# A nanobody against the ribosomal silencing factor RsfS

The surface of bacterial RsfS covered by this nanobody comprised a stretch of β-sheet bearing acidic and hydrophobic side chains, an adjoining helical patch rich in aromatics, and nearby loops. All structures and binding effects described here came from computation rather than experiment.

Target sequence: MTDKLTLTPLERALQCARFALDKKALDVKVLEIGRISSIADYLVLATGRSDKQAQAIADSVKKGLKKYGKVIDMEGLREGNWIVIDYGDVIVHIFREELRSYYDLDGLWSAAGQVAIPAEYLWEGKEGGGE

Starting nanobody: QVQLVESGGGLVQAGGSLRLSCAASRRSLLILIMAWFRQAPGKEREFVAKISIPVGDTTYGDSVKGRFTISRDNAEYLVYLQMDSLKPEDTAVYYCAAGRNGRAGDREEDYDYWGQGTQVTVSS

The predicted pose of the binder on its target:
């Protein structure tokens, strides 16, 4: 484990994705947005099957990232429909499954490049064991 | 709740310019699109312009293309409408709107929050 303040933005984004996948998040994407927006360097998108799973995903990300720095802001946790965790250089969006396509961040960021998620992070998604 | 407050309206002669501002009461990363609409007396509310807050892409109504410019200041949670070459037919109440849906377009029902409006009057 690296020092709390030494993660690069890419490393932080991939750790967010890892901890979301640890709670069986669906449709996890890491988007490189720094070239097309000033709001962050990366976005992490993730989906839970229910409001309770979305909340569990958010909690896993927060707990896993705790040693690397503070959350700047968090919105939507209580409802579990669309949760946002702001780390400054990385923003994490967690949707309840029914609402991912409705809010359409995937479409809004269609010009962004995607970062490959290391295969070892896909523990529950191992070969043949998809989402 | 996000509250939107417009400012910068007033009386201007035809050919003149005005700059409208829309301030959001708080920062929210859940707001994806902001827009301006307008309503002249006795008419339906008309789409003027929209901007994607995270990306910055803009779209304009046909009647204002080339004359109006929508822009944003994400650090101050502000959206502007620069109105140049104003005509008497631009006279209306101008409304700021905000939407949580990335597909929000030129329809009123696409938007979740609305300001109270600011009057723009263009004299001939």
């Amino acid at each position: 484990m690296t020092d709390k303040l030494t993660l690069t933005p890419l490393e932080r984004a991939l750790q967010c994705a890892r901890f979301a996948l640890d709670k069986k998040a669906l449709d996890v994407k890491v988007l490189e947005i720094g070239r097309i927006s000033s709001i962050a360097d990366y976005l992490v998108l993730a989906t839970g099957r229910s409001d309770k799973q979305a909340q569990a995903i958010a909690d896993s990300v927060k707990k896993g990232l705790k040693k690397y720095g503070k959350v700047i802001d968090m919105e939507g946790l209580r409802e579990g429909n669309w949760i946002v965790i702001d780390y400054g250089d990385v923003i994490v969006h967690i949707f309840r499954e029914e609402l991912r396509s409705y809010y359409d961040l995937d479409g809004l960021w269609s010009a962004a490049g995607q970062v490959a998620i290391p295969a070892e992070y896909l523990w529950e998604g191992k070969e043949g064991g998809g989402e | 709740q996000v509250q939107l407050v417009e400012s910068g309206g007033g009386l201007v002669q035809a050919g003149g310019s005005l700059r409208l501002s829309c301030a959001a009461s708080r920062r929210s990363l859940l707001i994806l699109i902001m827009a301006w609409f307008r309503q002249a007396p006795g008419k339906e509310r008309e789409f003027v312009a929209k901007i994607s807050i995270p990306v910055g892409d803009t779209t304009y109504g046909d009647s204002v293309k080339g004359r109006f410019t929508i822009s944003r200041d994400n650090a101050e949670y502000l959206v502007y409408l620069q109105m140049d070459s104003l005509k008497p037919e631009d006279t209306a109440v101008y409304y700021c709107a905000a939407g949580r849906n990335g597909r929000a377009g030129d329809r009123e029902e696409d938007y979740d929050y609305w300001g109270q409006g600011t009057q723009v009057t263009v004299s001939s």

Residues were numbered sequentially along each chain, not by an antibody scheme. In the starting model, the binder's CDR1 lay across the sheet, while CDR2 and CDR3 met the helical patch. Each design was made from the best design so far and compared with it.

## The three loops around the helical patch and sheet

The first design carried Ser52→Gly in CDR2, where the serine only grazed target Leu108. Binding dropped, according to the model. Gly52 made no lasting contact with the target. So small a loss hardly explained the result, although glycine may have made the loop more flexible.

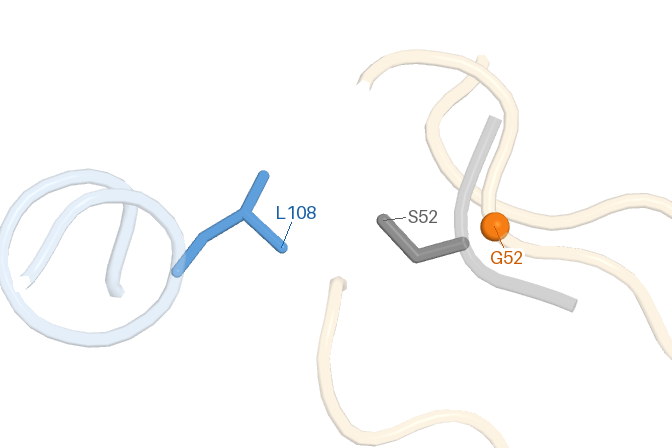
Ser52→Gly beside target Leu108, with the old side chain in gray, the new one in orange and target residues in blue. Throughout, dashed lines are the polar contacts of just the one model drawn; the text counts only contacts that most of the models share.

Asn101→Leu replaced a CDR3 residue that hydrogen-bonded to the backbone of target Tyr102. With this mutation, the binder was predicted to bind far less tightly. No reliable pose emerged. Leucine has no polar side-chain group, so the loop may have lost an anchor.

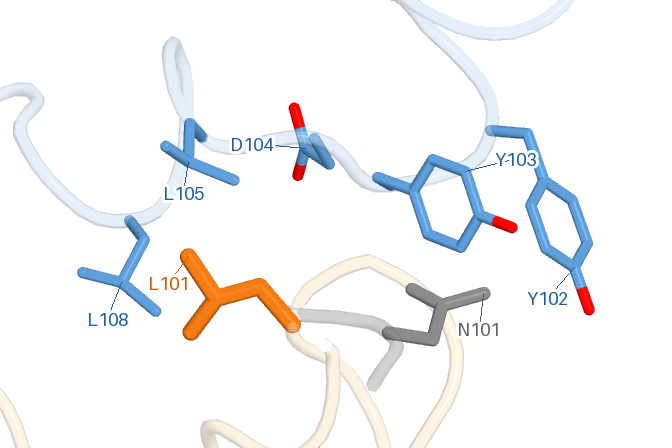
Asn101→Leu, overlaid on the earlier design's pose, with target Tyr102, Tyr103, Asp104, Leu105 and Leu108.

Pro54→Ile altered a CDR2 residue that lay against target Leu108 and Trp109 and made a backbone hydrogen bond to Ser37. It pushed predicted binding sharply downward. Ile54 kept the hydrogen bond and the Trp109 contact but lost Leu108. The proline ring may have held the loop in a shape suited to this patch.

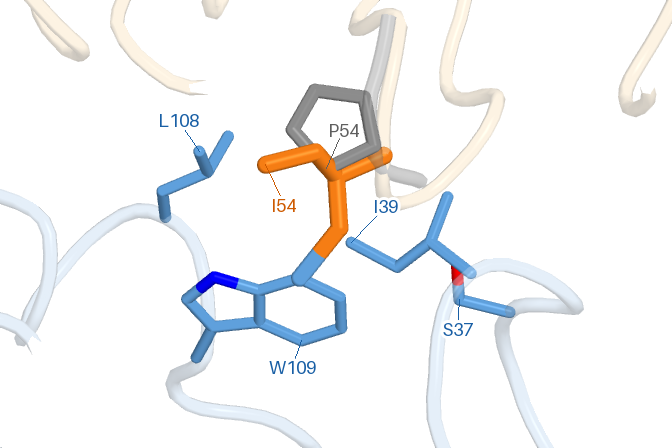
Pro54→Ile with target Ser37, Ile39, Leu108 and Trp109.

The next design combined Leu29→Ile and Arg103→Leu. In CDR1, Leu29 rested on target Val84, Asp86 and Ile91, with a backbone hydrogen bond to Glu75. In CDR3, Arg103 formed a salt bridge with target Asp104 and hydrogen bonds to the backbone of target Ser101 and Tyr102. The expected effect on affinity was strongly detrimental. The binder could not be placed with confidence. Removing arginine's polar network was a plausible cause, but the two mutations were not separated.

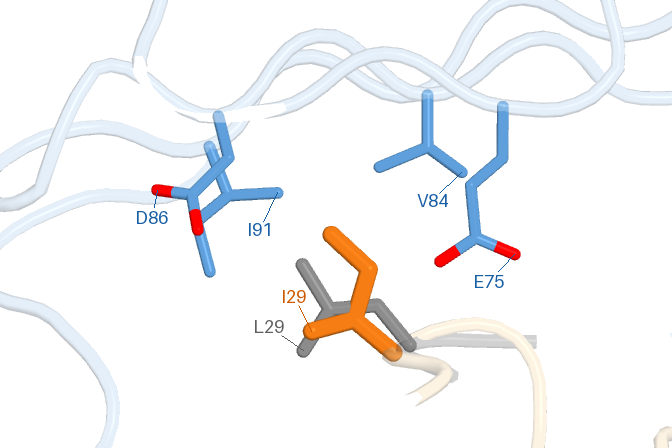
Leu29→Ile with target Glu75, Val84, Asp86 and Ile91.

Ser28→Asp was paired with Ser52→Thr. Ser28 hydrogen-bonded to target Glu75, while Ser52 brushed Leu108. The pair was highly unfavorable for modelled binding, and the pose became uncertain. Aspartate might have been repelled by Glu75, though threonine could also have contributed.

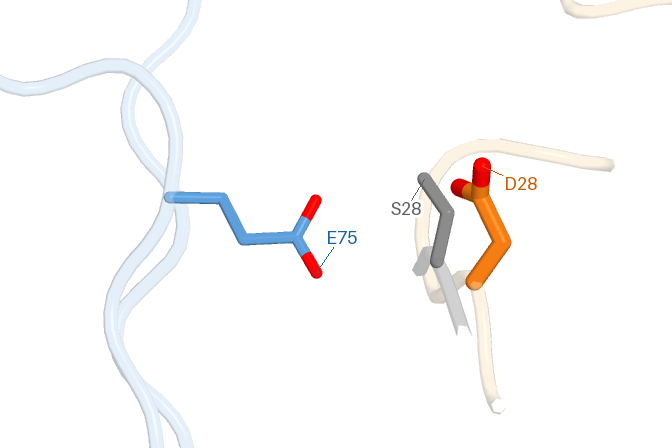
Ser28→Asp beside target Glu75.

Ser52→Arg put a long side chain in place of the serine that skimmed target Leu108. The computed change in binding was negligible, and the serine was retained. Arg52 did pack against Leu108, suggesting that the site had room for a larger residue but gained little from it.

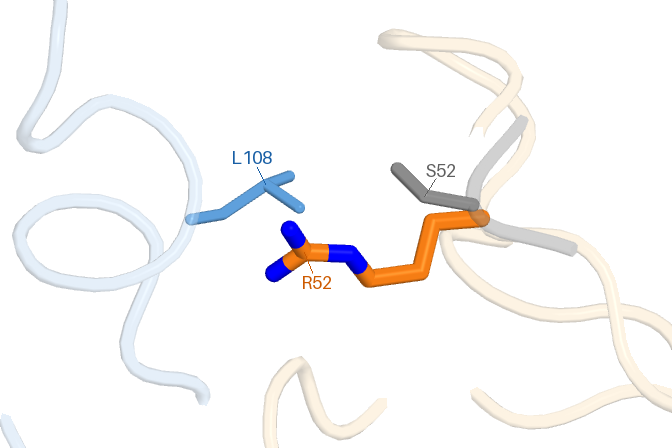
Ser52→Arg beside target Leu108.

Leu32→Arg and Ile33→Trp changed neighbors in CDR1. Leu32 nestled against target Trp82, Leu105 and Leu108, whereas Ile33 scarcely reached Leu108. Binding fell steeply in the model, which yielded no dependable pose. A charge in this hydrophobic cluster, the bulk of tryptophan, or both could have been responsible.

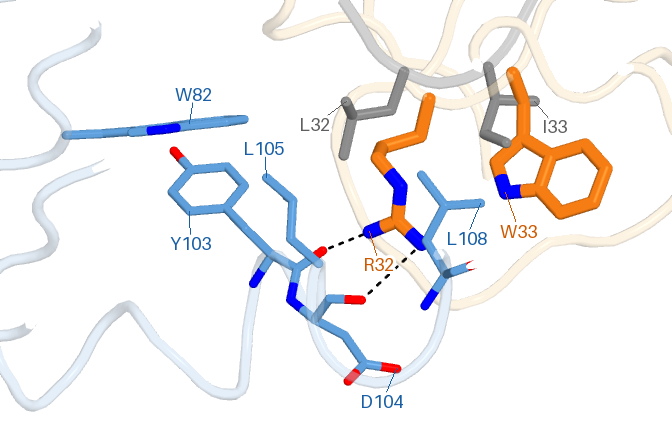
Leu32→Arg and Ile33→Trp with target Trp82, Tyr103, Asp104, Leu105 and Leu108.

## CDR1 on the sheet and CDR3 along the target backbone

Leu29→Arg was combined with Gly102→Ala. Leu29 covered target Val84, Asp86 and Ile91 and bonded to Glu75 through its backbone; Gly102 shared a backbone hydrogen bond with target Tyr103. With both mutations, the binder was predicted to bind more tightly, and this became the best design so far. Arg29 kept the Glu75 bond and the packing on Val84 and Ile91, and formed a salt bridge with Asp86. Ala102 kept its hydrogen bond and gained contacts with target Asp104 and Leu108. Either the charge pairing or the added methyl group could have accounted for the gain.

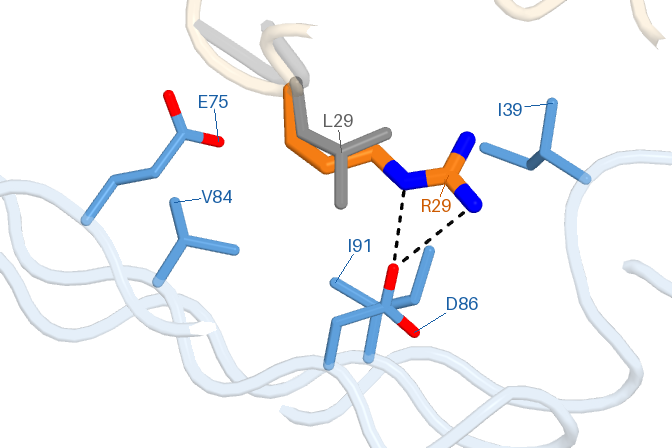
Leu29→Arg with target Ile39, Glu75, Val84, Asp86 and Ile91.

Arg100→Ile and Arg103→Lys were then made in CDR3. Arg100 leaned on target Tyr103, and Arg103 engaged Asp104 and the backbone of target Ser101 and Tyr102. Together they drove predicted binding far downward. Ile100 still touched Tyr103, but Lys103 merely lay against Asp104, without the salt bridge or hydrogen bonds. Binder Leu30, Leu32 and Ala102 also lost some packing. Lysine probably could not reproduce arginine's several bonds, although Ile100 may have shared responsibility.

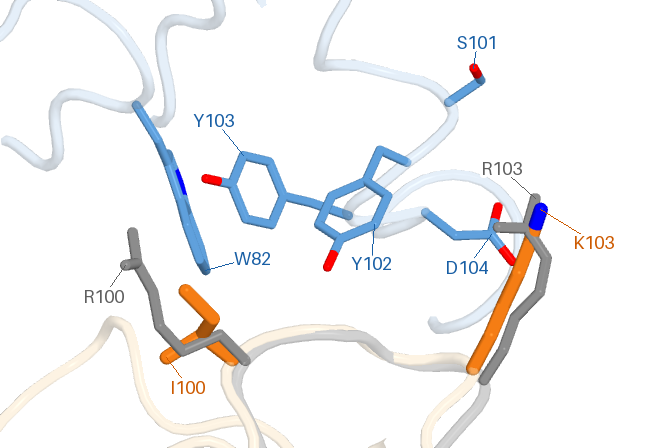
Arg100→Ile and Arg103→Lys with target Trp82, Ser101, Tyr102, Tyr103 and Asp104.

Asn101→Ser shortened the residue that hydrogen-bonded to the backbone of target Tyr102. The expected effect on affinity was beneficial, and the mutation was carried forward. The binder's new Ser101 preserved that bond and also packed against Tyr102. Its smaller polar side chain may have allowed a closer fit.

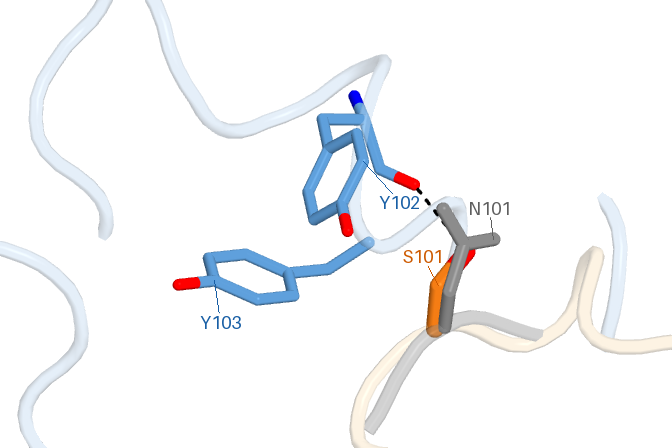
Asn101→Ser with target Tyr102 and Tyr103.

Leu30→Arg changed a CDR1 residue lying on target Glu75, Trp82 and Val84. It was favorable for modelled binding and joined the best design so far. Arg30 retained this packing and added a salt bridge with Glu75 and a hydrogen bond to the Trp82 backbone. Its aliphatic stem apparently stood in for leucine while its charged tip reached polar partners.

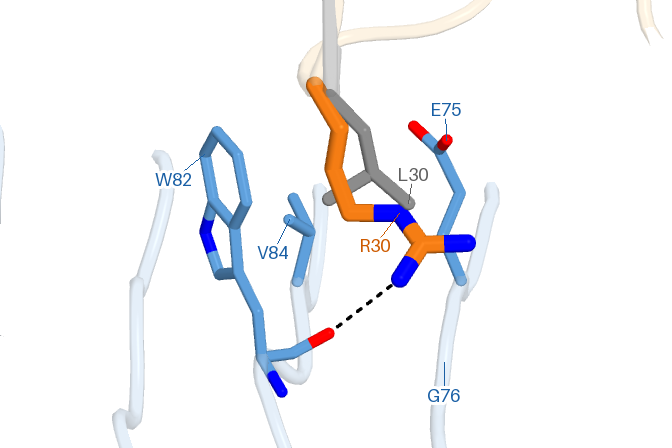
Leu30→Arg with target Glu75, Gly76, Trp82 and Val84.

Ser101→Tyr replaced the binder serine that bonded to and packed against target Tyr102. The computed change in binding was a decrease. Tyr101 only grazed target Tyr102 and Tyr103, and binder Ala102 and Arg103 lost some of their contacts. The ring was probably too large to let CDR3 lie close.

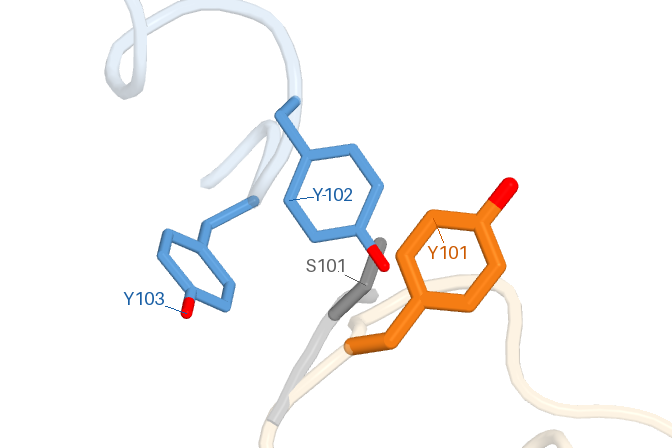
Ser101→Tyr with target Tyr102 and Tyr103.

Arg29→Asn exchanged the residue that paired with target Asp86, covered Val84 and Ile91, and made a backbone bond to Glu75. Binding held steady in the model, and arginine was kept. Asn29 hydrogen-bonded to Asp86 and preserved the other contacts, while binder Arg27 took up a salt bridge with Asp86. A charge at position 29 thus seemed dispensable, perhaps because its neighbor could compensate.

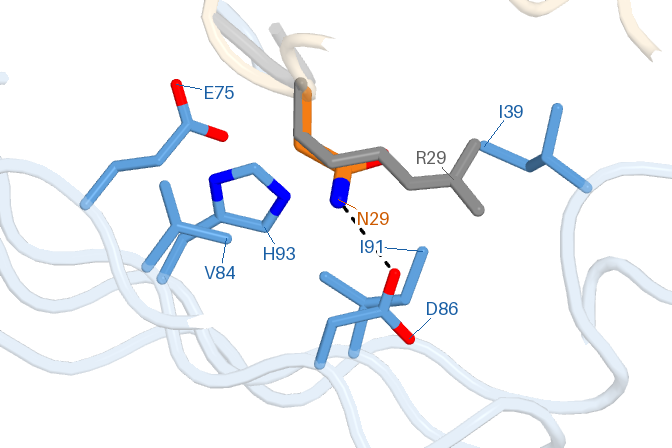
Arg29→Asn with target Ile39, Glu75, Val84, Asp86, Ile91 and His93.

Arg29→Ile and Arg30→Asn replaced the arginines that formed salt bridges with target Asp86 and Glu75, respectively. With these mutations, the binder was predicted to bind much less tightly. Ile29 packed on Val84, Asp86 and Ile91 but lacked the backbone bond to Glu75. Asn30 hydrogen-bonded to Glu75 and touched Trp82, but lost Val84 and the bond to the Trp82 backbone. Losing both salt bridges along with these other contacts probably loosened CDR1, though neither mutation was tested alone.

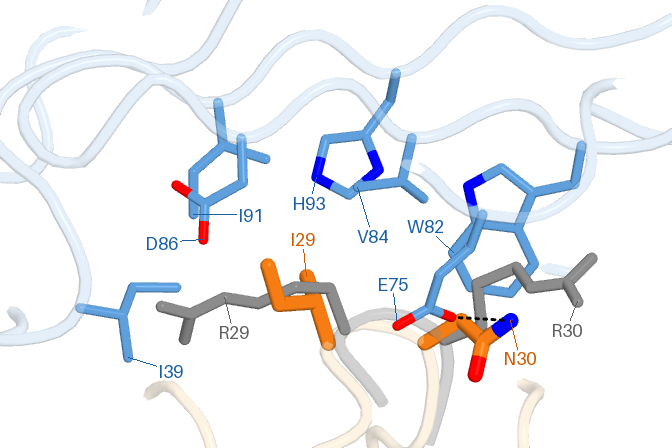
Arg29→Ile and Arg30→Asn with target Ile39, Glu75, Trp82, Val84, Asp86, Ile91 and His93.

Ser28→Met altered the serine that hydrogen-bonded to target Glu75. It pushed predicted binding downward. Met28 hardly reached Glu75, and a salt bridge gained between binder Arg27 and target Asp86 did not make up the difference. The serine hydroxyl was probably a better partner for the carboxylate.

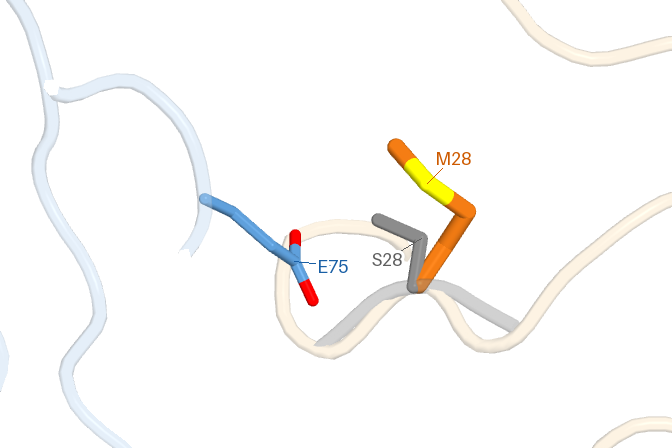
Ser28→Met beside target Glu75.

## CDR2 and CDR3 on the helical patch

Pro54→Ile was tested again in the current background, where the proline still contacted target Ser37, Leu108 and Trp109. The expected effect on affinity was strongly detrimental. Ile54 packed on Ile39 and Trp109 but lost the Ser37 hydrogen bond and Leu108, while binder Arg26 gained a salt bridge with target Asp73. Leu108 contact disappeared in both backgrounds, consistent with a poorer fit of the loop.

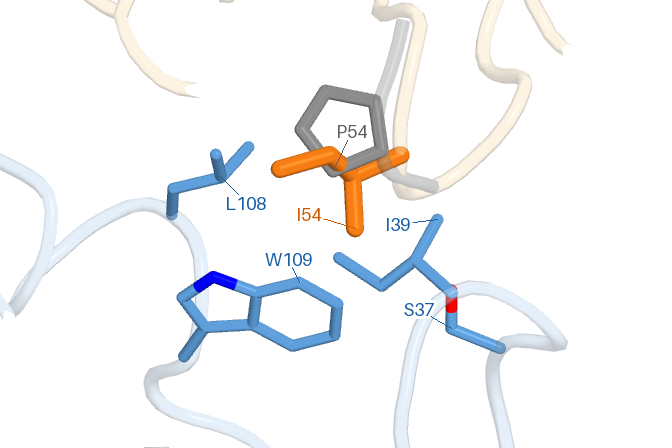
Pro54→Ile with target Ser37, Ile39, Leu108 and Trp109.

Pro54→His was combined with Ala102→Ile. Pro54 engaged target Ser37, Leu108 and Trp109; Ala102 touched Asp104 and Leu108 and bonded to the Tyr103 backbone. The combination was highly unfavorable for modelled binding. His54 kept the proline's contacts and added Ile39. Ile102 kept its packing but lost the backbone bond, and binder Arg100 and Ser101 lost their contacts with target Tyr103 and Tyr102. Isoleucine may have displaced CDR3, although a cost from histidine could not be excluded.

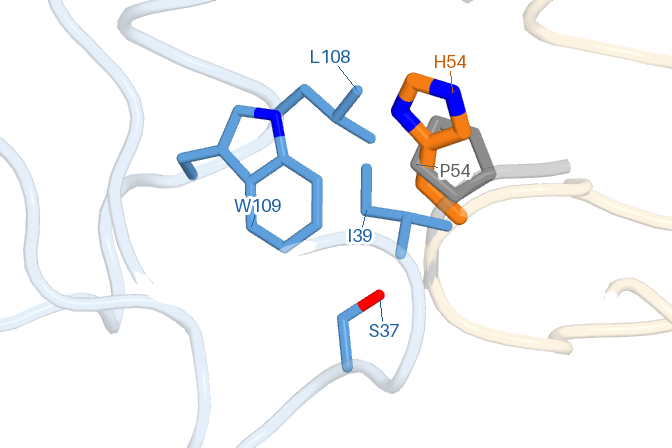
Pro54→His with target Ser37, Ile39, Leu108 and Trp109.

Ser101→Phe replaced the binder serine that lay against target Tyr102 and bonded to its backbone. The computed change in binding was a large decrease. Phe101 barely met Tyr102, binder Ala102 lost its Tyr103 bond and Leu108 contact, and binder Leu32 lost target Leu105. As with tyrosine, a bulky ring seemed to unseat the loop.

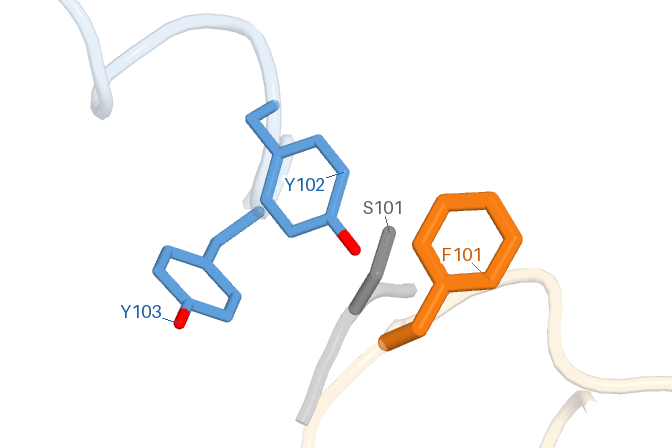
Ser101→Phe with target Tyr102 and Tyr103.

## The interface as a whole

The best design overall carried Leu29→Arg, Leu30→Arg, Asn101→Ser and Gly102→Ala. It was predicted to bind far better than the starting nanobody, with a confidently modelled interface.

Final nanobody: QVQLVESGGGLVQAGGSLRLSCAASRRSRRILIMAWFRQAPGKEREFVAKISIPVGDTTYGDSVKGRFTISRDNAEYLVYLQMDSLKPEDTAVYYCAAGRSARAGDREEDYDYWGQGTQVTVSS

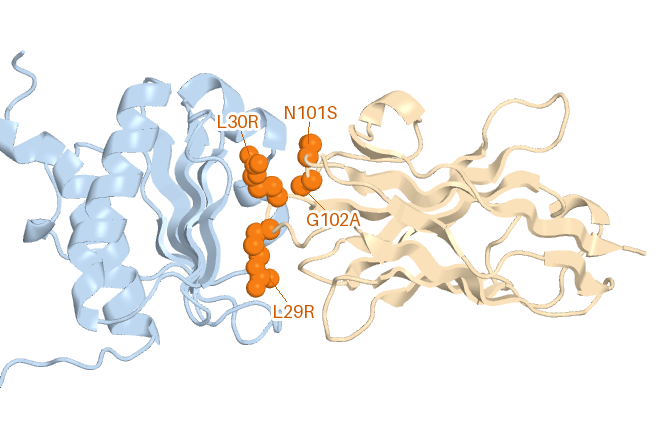
The whole final complex, with the target in pale blue, the binder in pale orange and side chains that differ from the start as orange spheres.

On the sheet, the predictions favored serine at binder position 28 and arginine at 30, both engaging target Glu75, with Arg30 also covering Trp82 and Val84. At 29, arginine and asparagine served about equally opposite target Asp86. On the hydrophobic patch, the favored design retained binder Leu32 against target Trp82, Leu105 and Leu108, and Pro54 and Val55 against Leu108 and Trp109. In CDR3, the predictions favored a small hydrogen-bonding residue at 101, a small residue at 102 that preserved the backbone pairing with target Tyr103, and arginine at 103 facing Asp104.

The predictions disfavored leucine or aromatic rings at binder position 101, isoleucine at 54, glycine at 52 and methionine at 28. With less certainty, because these were tested only in pairs, they also argued against an acid at 28, a charge at 32, bulk at 102 and replacement of Arg103.